The binder covers a surface of helices and loops on a DUF3990 domain-containing protein, where exposed hydrophobic side chains lie among charged ones, many of them lysines and arginines. The binder, a 92-residue miniprotein, meets this surface mainly through its third strand and first helix.

Target sequence: MKKILYHGSEFLIEKPEFGKGARHNDYGRGFYCTENIELAREWACAKQKNGYVNIYELDMEGLKVLNLNDSKYHILNWLAILADNRTYWQNGSIAEEAKKYIKEHFLIDITPYDIIVGYRADDSYFSFAQDFVSGVISLEKLSEAMRLGKLGEQIVLKSPKAFETIYFQNYENVDAEIYYIKKAEREREARREYRRRKKESADIHELFMLDIMREGMENGDTRLFR

Starting binder: SNAGRKLLKSAISVERDGDKLTGKVAWEFLENGKLRKLSTEVTEDVEDAEFQLVNALDLVKKLVGVDTPQQRADAKAVSDEVTAKWEAALAQ

A model of the two together, with the target as the first chain:
Amino acid sequence: MKKILYHGSEFLIEKPEFGKGARHNDYGRGFYCTENIELAREWACAKQKNGYVNIYELDMEGLKVLNLNDSKYHILNWLAILADNRTYWQNGSIAEEAKKYIKEHFLIDITPYDIIVGYRADDSYFSFAQDFVSGVISLEKLSEAMRLGKLGEQIVLKSPKAFETIYFQNYENVDAEIYYIKKAEREREARREYRRRKKESADIHELFMLDIMREGMENGDTRLFR
Amino acid sequence: SNAGRKLLKSAISVERDGDKLTGKVAWEFLENGKLRKLSTEVTEDVEDAEFQLVNALDLVKKLVGVDTPQQRADAKAVSDEVTAKWEAALAQ
Repeated sequence: MKKILYHGSEFLIEKPEFGKGARHNDYGRGFYCTENIELAREWACAKQKNGYVNIYELDMEGLKVLNLNDSKYHILNWLAILADNRTYWQNGSIAEEAKKYIKEHFLIDITPYDIIVGYRADDSYFSFAQDFVSGVISLEKLSEAMRLGKLGEQIVLKSPKAFETIYFQNYENVDAEIYYIKKAEREREARREYRRRKKESADIHELFMLDIMREGMENGDTRLFR
Repeated sequence: SNAGRKLLKSAISVERDGDKLTGKVAWEFLENGKLRKLSTEVTEDVEDAEFQLVNALDLVKKLVGVDTPQQRADAKAVSDEVTAKWEAALAQ
């Protein structure tokens, strides 16, 4: 199966290279793409400067894919990978215990996979993940925040095999005067909608990180599934 | 159930820096006869203050418990202090 992928960047990238990129991104070092050209355009202008959408064809044949949005995974599987790769987290003993618990009980070994598919944790949604880990919002509020955010999926190339099957097709110049503003408006609207719907106190049945740790909940507990 | 939990101490501060609020809370509990110390620190945008307060009050109920009369009294006292400090920080 072949897919058209977009990569928003300040650079034109005709040949993505294995082993480049930041180690501390959401899913570690890799080449981060999307199937949503509007999101790629927003990504291209993240520094409020004109950029590029790089356009590729990826041949998926024979690639092993981890799709974190598959129904067999829950949001704490995603959060565990974030906790394993992102370095900035809020302070406090609850957050420290929570990160250890999440990584020990919910982490998926990503090393066998050529491709990872999952949400992008931009600054706003990483803030919600930090609040959950700090114990101040419920799992239900975290899940709702992620759904309302319309974050779109990232498709991340991880292995040398995956990098051999991506082919540059074209590029697009992107105007920051348009797309930096659109990014900010989309994020603001998603947060406003979430705040409007969730001003009420949590239901007594909602799960906080402290409940999860106290009960010794494991990866298969059905209460963890979205 | 939180029936075996008793709050011993709480320390609460809320500070505003421009458009950010930072809440810091530290608690000490007896839980089934054992001392537990927990803390959290959360920074959020001022425009999220109502959301942040609701979440903090939910956390107080989860930590202190509401199963016994003493727990309910302690939860109310802590919740009132959190609310008062939140409101004071917003007024800066």

All structures and binding effects described here are predicted by computation and have not been measured at the bench. Each mutant is made from and compared with the current lead, initially the starting binder. Residues belong to the binder unless marked as the target's.

## Mutant 1: T40N+F51A

Predicted binding is greatly reduced by T40N+F51A. In the current lead, Thr40 on strand 3 hydrogen-bonds to the backbone of target Ser134, and Phe51 on helix 1 rests against target Lys198. The mutant cannot be placed reliably on the target, so its contacts cannot tell us which substitution is responsible.

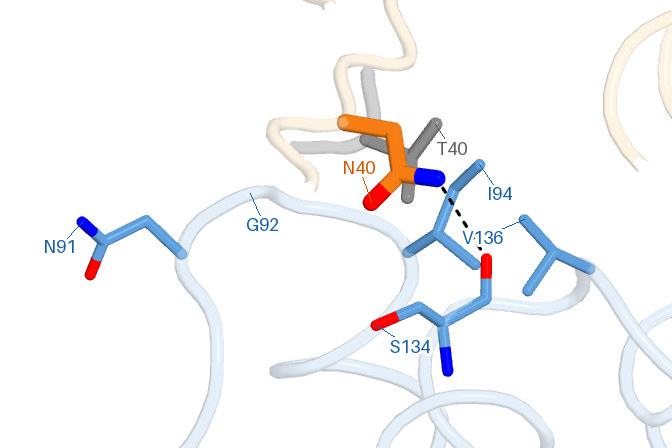
T40N near target Asn91, Ser134 and Val136, with the old side chain gray, the new one orange and target residues blue. In every panel, a dashed line is a polar contact in that particular model; the text counts only contacts that most of the models share.

## Mutant 2: S39Y+L59I

S39Y+L59I scores far below the current lead. Ser39 joins strand 3 to target Ser93 and Ile94 through backbone hydrogen bonds, while Leu59 on helix 1 touches target Val136. No dependable binding arrangement emerges for the mutant. A bulky ring might disturb the backbone pairing, or the branched isoleucine might fit the helix poorly.

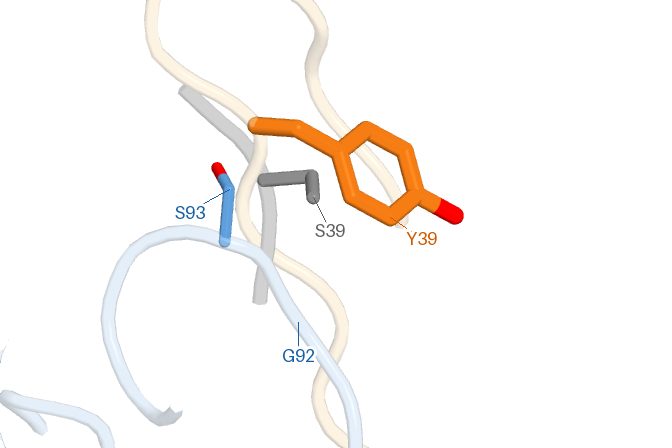
S39Y beside target Gly92 and Ser93.

## Mutant 3: F51A+L63V

With F51A+L63V, predicted affinity increases, and this becomes the current lead. Both helix side chains shrink: position 51 leaves target Lys198, and position 63 now only grazes target Leu210. Elsewhere, Leu38 reaches target Leu210 and Glu31 forms a salt bridge with target Arg214, which loses its hydrogen bond to Asn2. Less bulk may let the binder settle differently. Since F51A is tolerated here, T40N becomes the likelier problem in mutant 1.

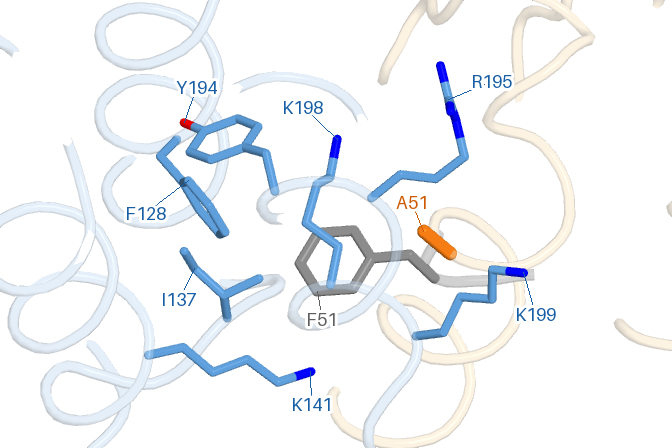
F51A near target Arg195, Lys198 and Lys199.

## Mutant 4: L38Y+A51Q

Predicted affinity decreases sharply with L38Y+A51Q. On strand 3, Tyr38 touches target Ile94 and Leu210 just as leucine does, and Gln51 adds a hydrogen bond to the backbone of target Lys199. These contacts do not explain the loss, although both side chains are larger and could crowd the interface.

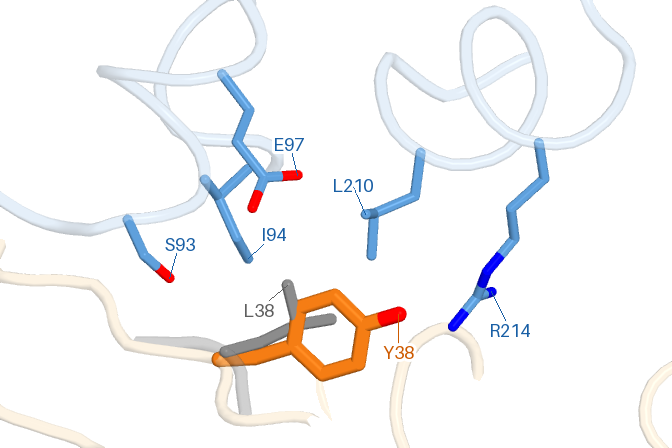
L38Y beside target Ile94, Glu97 and Leu210.

## Mutant 5: S39Y+D58I

The pair S39Y+D58I scores far below the current lead. Tyr39 loses the backbone pairing with target Ser93 and Ile94. On helix 1, Asp58 forms a salt bridge with target Lys141 and hydrogen bonds to target Ser201 and Ala202, whereas nonpolar isoleucine merely leans on that alanine. Either loss could be costly, though both mutants carrying Tyr39 fare badly.

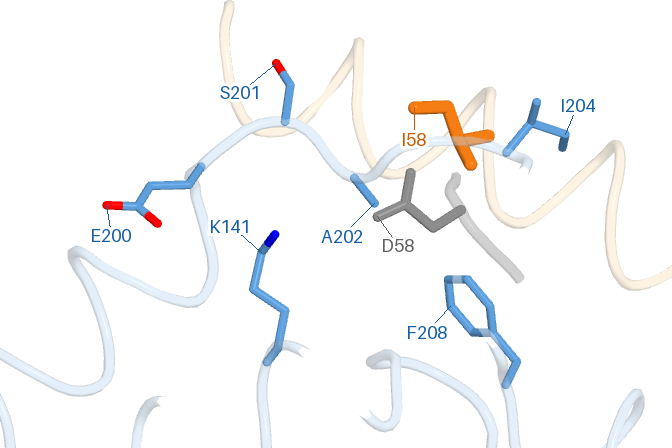
D58I among target Lys141, Ser201, Ala202 and Phe208.

## Mutant 6: R5Y

R5Y leaves predicted binding essentially unchanged. Arg5 on strand 1 lies against target Arg214, bringing two positive charges together. Tyrosine keeps the contact, removes the charge and adds a hydrogen bond, so the repulsion probably costs little. Arg5 stays for now.

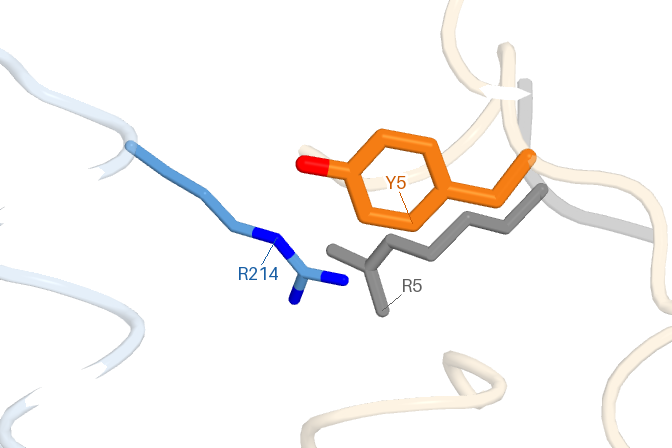
R5Y next to target Arg214.

## Mutant 7: L59I+K62R

For L59I+K62R, predicted binding is strongly reduced. Ile59 keeps leucine's contact with target Gly135 but loses target Ile94 and Val136. A helical turn away, Arg62 preserves lysine's salt bridge to target Asp211, yet gives up both packing and a hydrogen bond at target Ile204. Each substitution conserves chemical character, which suggests that shape matters at one or both positions.

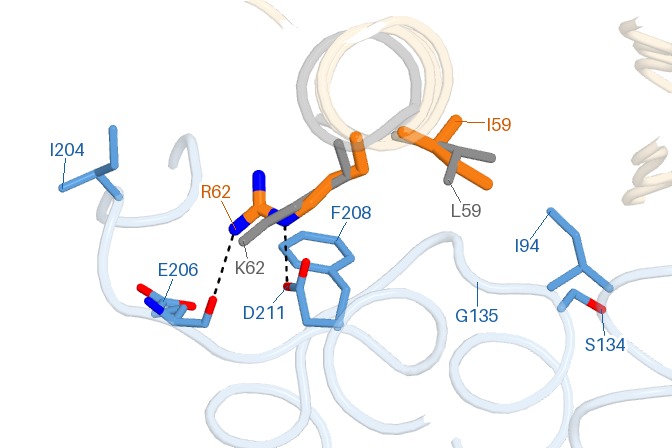
K62R and L59I with target Ile94, Gly135, Ile204 and Asp211.

## Mutant 8: R5L+N55G

R5L+N55G improves predicted binding and becomes the current lead. Leu5 lies against target Arg214 without charge repulsion. On helix 1, Gly55 gives up asparagine's hydrogen bond to target Lys141 and most of its packing on target Val136 and Ile137. Because removing the charge alone does not help in mutant 6, the extra room at 55 may contribute, but neither substitution is tested separately.

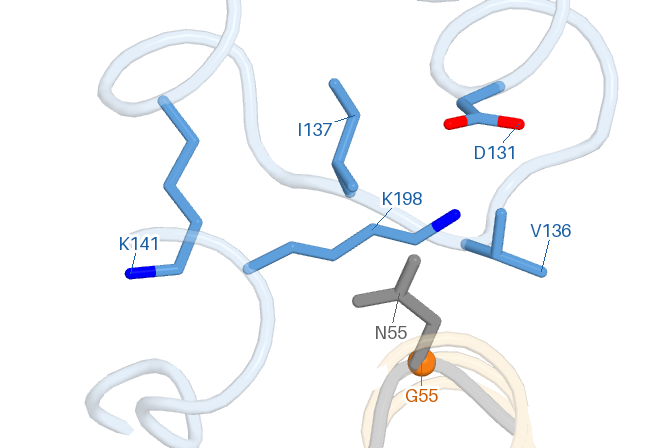
N55G near target Val136, Ile137 and Lys141.

## Mutant 9: L5E+D58F

Predicted affinity decreases with L5E+D58F. Despite its complementary charge, Glu5 makes no lasting contact with target Arg214. Phe58 spreads across target Ala202, Asp203, Ile204 and Phe208 but cannot make aspartate's hydrogen bonds. The added packing may be a poor trade for those bonds.

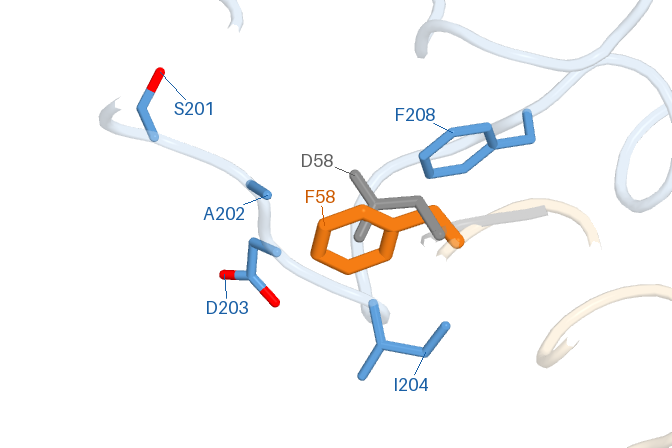
D58F beside target Ser201, Ala202, Ile204 and Phe208.

## Mutant 10: L5V

L5V scores about level with the current lead and is not carried forward. The shorter valine only brushes target Arg214, while Val63 gains contact with target Leu210. Close packing at position 5 appears dispensable.

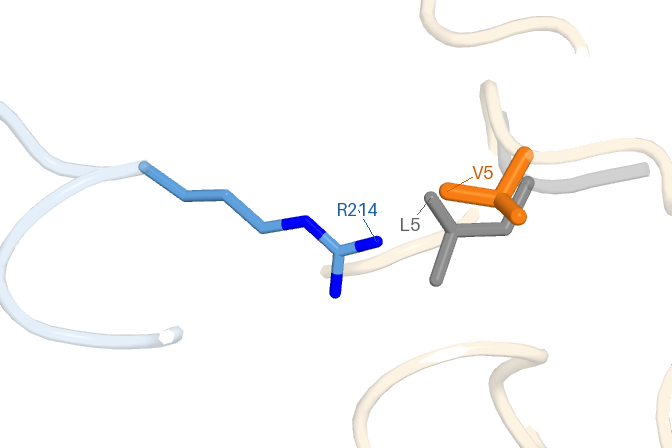
L5V next to target Arg214.

## Mutant 11: E31D+E50D

Predicted binding is about unchanged by E31D+E50D, so both glutamates stay. Each acid becomes one carbon shorter. Asp50 on helix 1 still pairs with target Lys199, but Asp31 on strand 2 no longer reaches target Arg214, suggesting that this second salt bridge adds little.

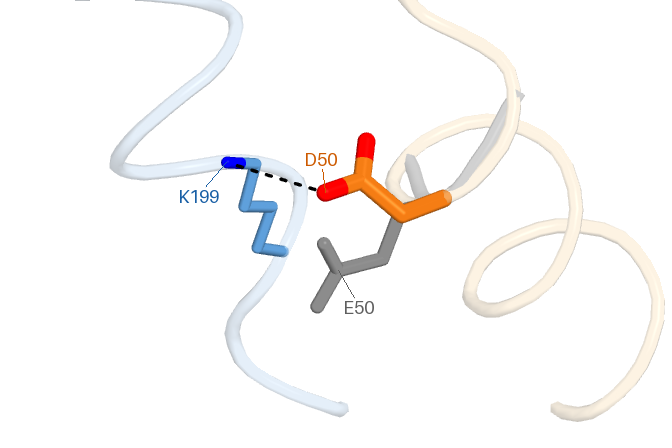
E50D next to target Lys199.

## Mutant 12: A56S+L59M

With A56S+L59M, predicted affinity holds roughly steady, and the current lead stands. Ser56 on helix 1, like alanine, scarcely meets target Val136. Met59 keeps leucine's contacts with target Ile94 and Gly135 and adds target Val136. Flexible methionine may fit this patch where isoleucine, branched next to the backbone, does not.

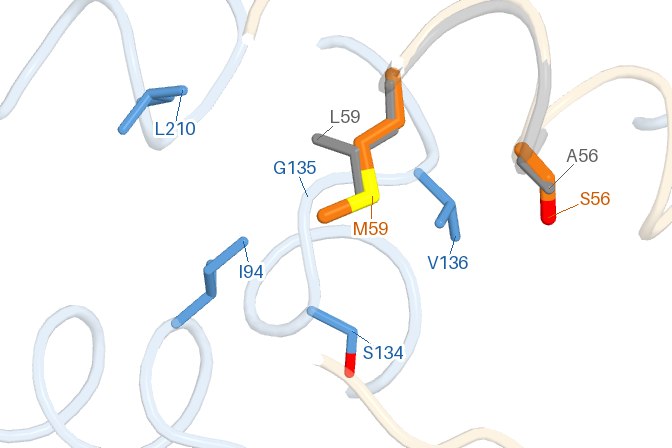
L59M and A56S with target Ile94, Gly135 and Val136.

## Mutant 13: N2Q+S39N

N2Q+S39N leaves predicted binding much the same and is set aside. Loop position 2 exchanges a faint contact with target Arg214 for one with target Ile204. Unlike tyrosine, Asn39 retains the hydrogen bonds to target Ser93 and Ile94, so the pairing seems to tolerate a compact polar side chain.

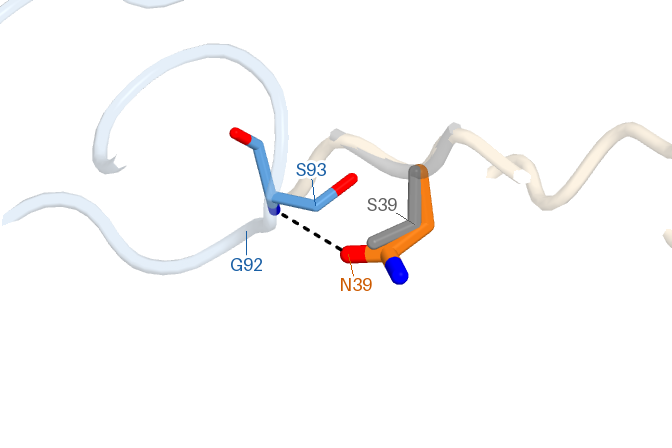
S39N beside target Gly92 and Ser93.

## Mutant 14: L5M+L38P

L5M+L38P scores below the current lead. Met5 touches target Arg214 as leucine does. Pro38 keeps target Ile94 but loses target Leu210, and the nearby salt bridge from Arg36 to target Glu97 disappears. Proline is the likelier cause, since its constrained backbone and missing amide hydrogen suit strands poorly.

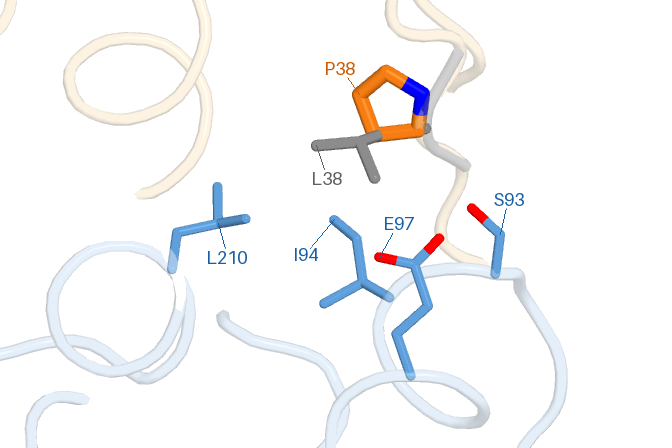
L38P near target Ile94, Glu97 and Leu210.

## Mutant 15: A56V

Predicted affinity increases with A56V, making it the current lead. Valine, like alanine, only skims target Val136, so direct contact does not explain the gain. Elsewhere, Asp45 pairs with target Arg191, Ala51 meets target Lys199 and Val63 meets target Leu210, while Glu44 and Glu50 each lose a salt bridge. The larger side chain may subtly reposition helix 1.

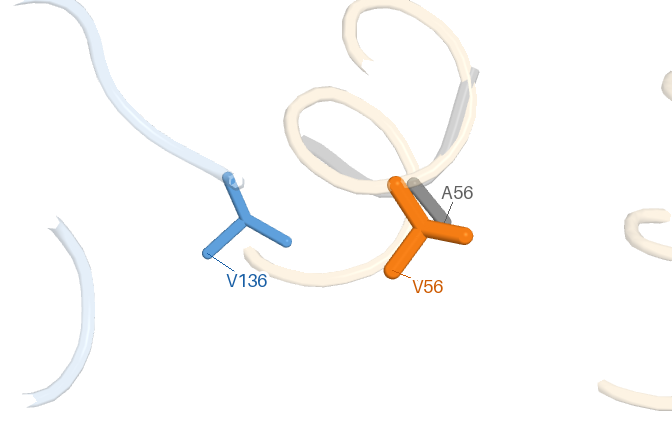
A56V next to target Val136.

## Mutant 16: L38V

Predicted binding is effectively unchanged by L38V, and Leu38 stays. Val38 holds on to target Ile94 but loses target Leu210. Proline loses the same contact, which supports a backbone explanation for mutant 14.

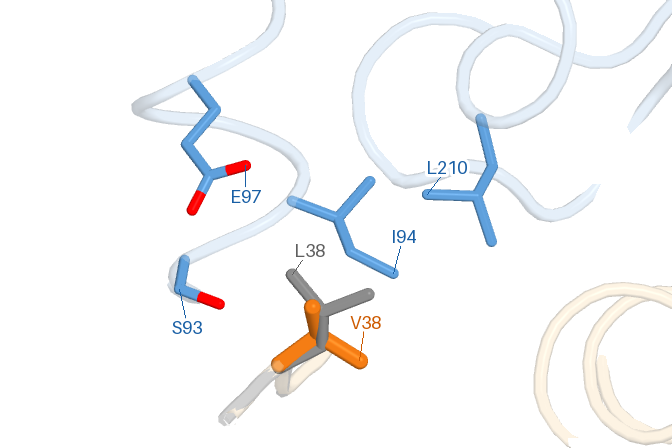
L38V near target Ile94 and Leu210.

## The best design and what the target favors

The best design is mutant 15, which carries R5L+F51A+N55G+A56V+L63V and scores far above the starting binder in predicted binding.

Final binder: SNAGLKLLKSAISVERDGDKLTGKVAWEFLENGKLRKLSTEVTEDVEDAEAQLVGVLDLVKKVVGVDTPQQRADAKAVSDEVTAKWEAALAQ

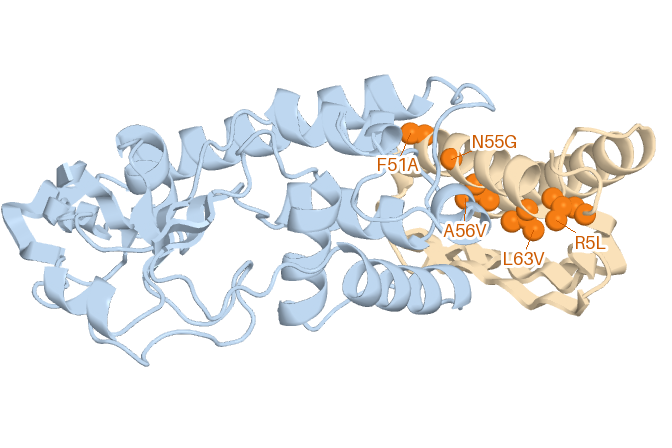
The final complex, with the target pale blue, the binder pale orange and side chains that differ from the start as orange spheres.

On strand 3, the predictions favor backbone pairing with target Ser93 and Ile94, supported by serine or asparagine at 39, leucine or valine at 38, and probably threonine at 40. On helix 1, they favor leucine or methionine at 59 against target Ile94 and Gly135, Asp58 bonded to target Ser201 and Ala202, and Lys62 reaching target Ile204 and Asp211. Valine is preferred to alanine at 56. Small residues at 51, 55 and 63 accompany gains, though only as parts of paired substitutions.

Acidic residues complement target Arg191 and Arg195, while position 5 and the salt bridge from Glu31 appear forgiving. The substitutions to avoid, all inferred from double mutants, are tyrosine at 38 or 39, proline at 38, asparagine at 40, hydrophobic residues at 58, isoleucine at 59, and possibly glutamine at 51 and arginine at 62.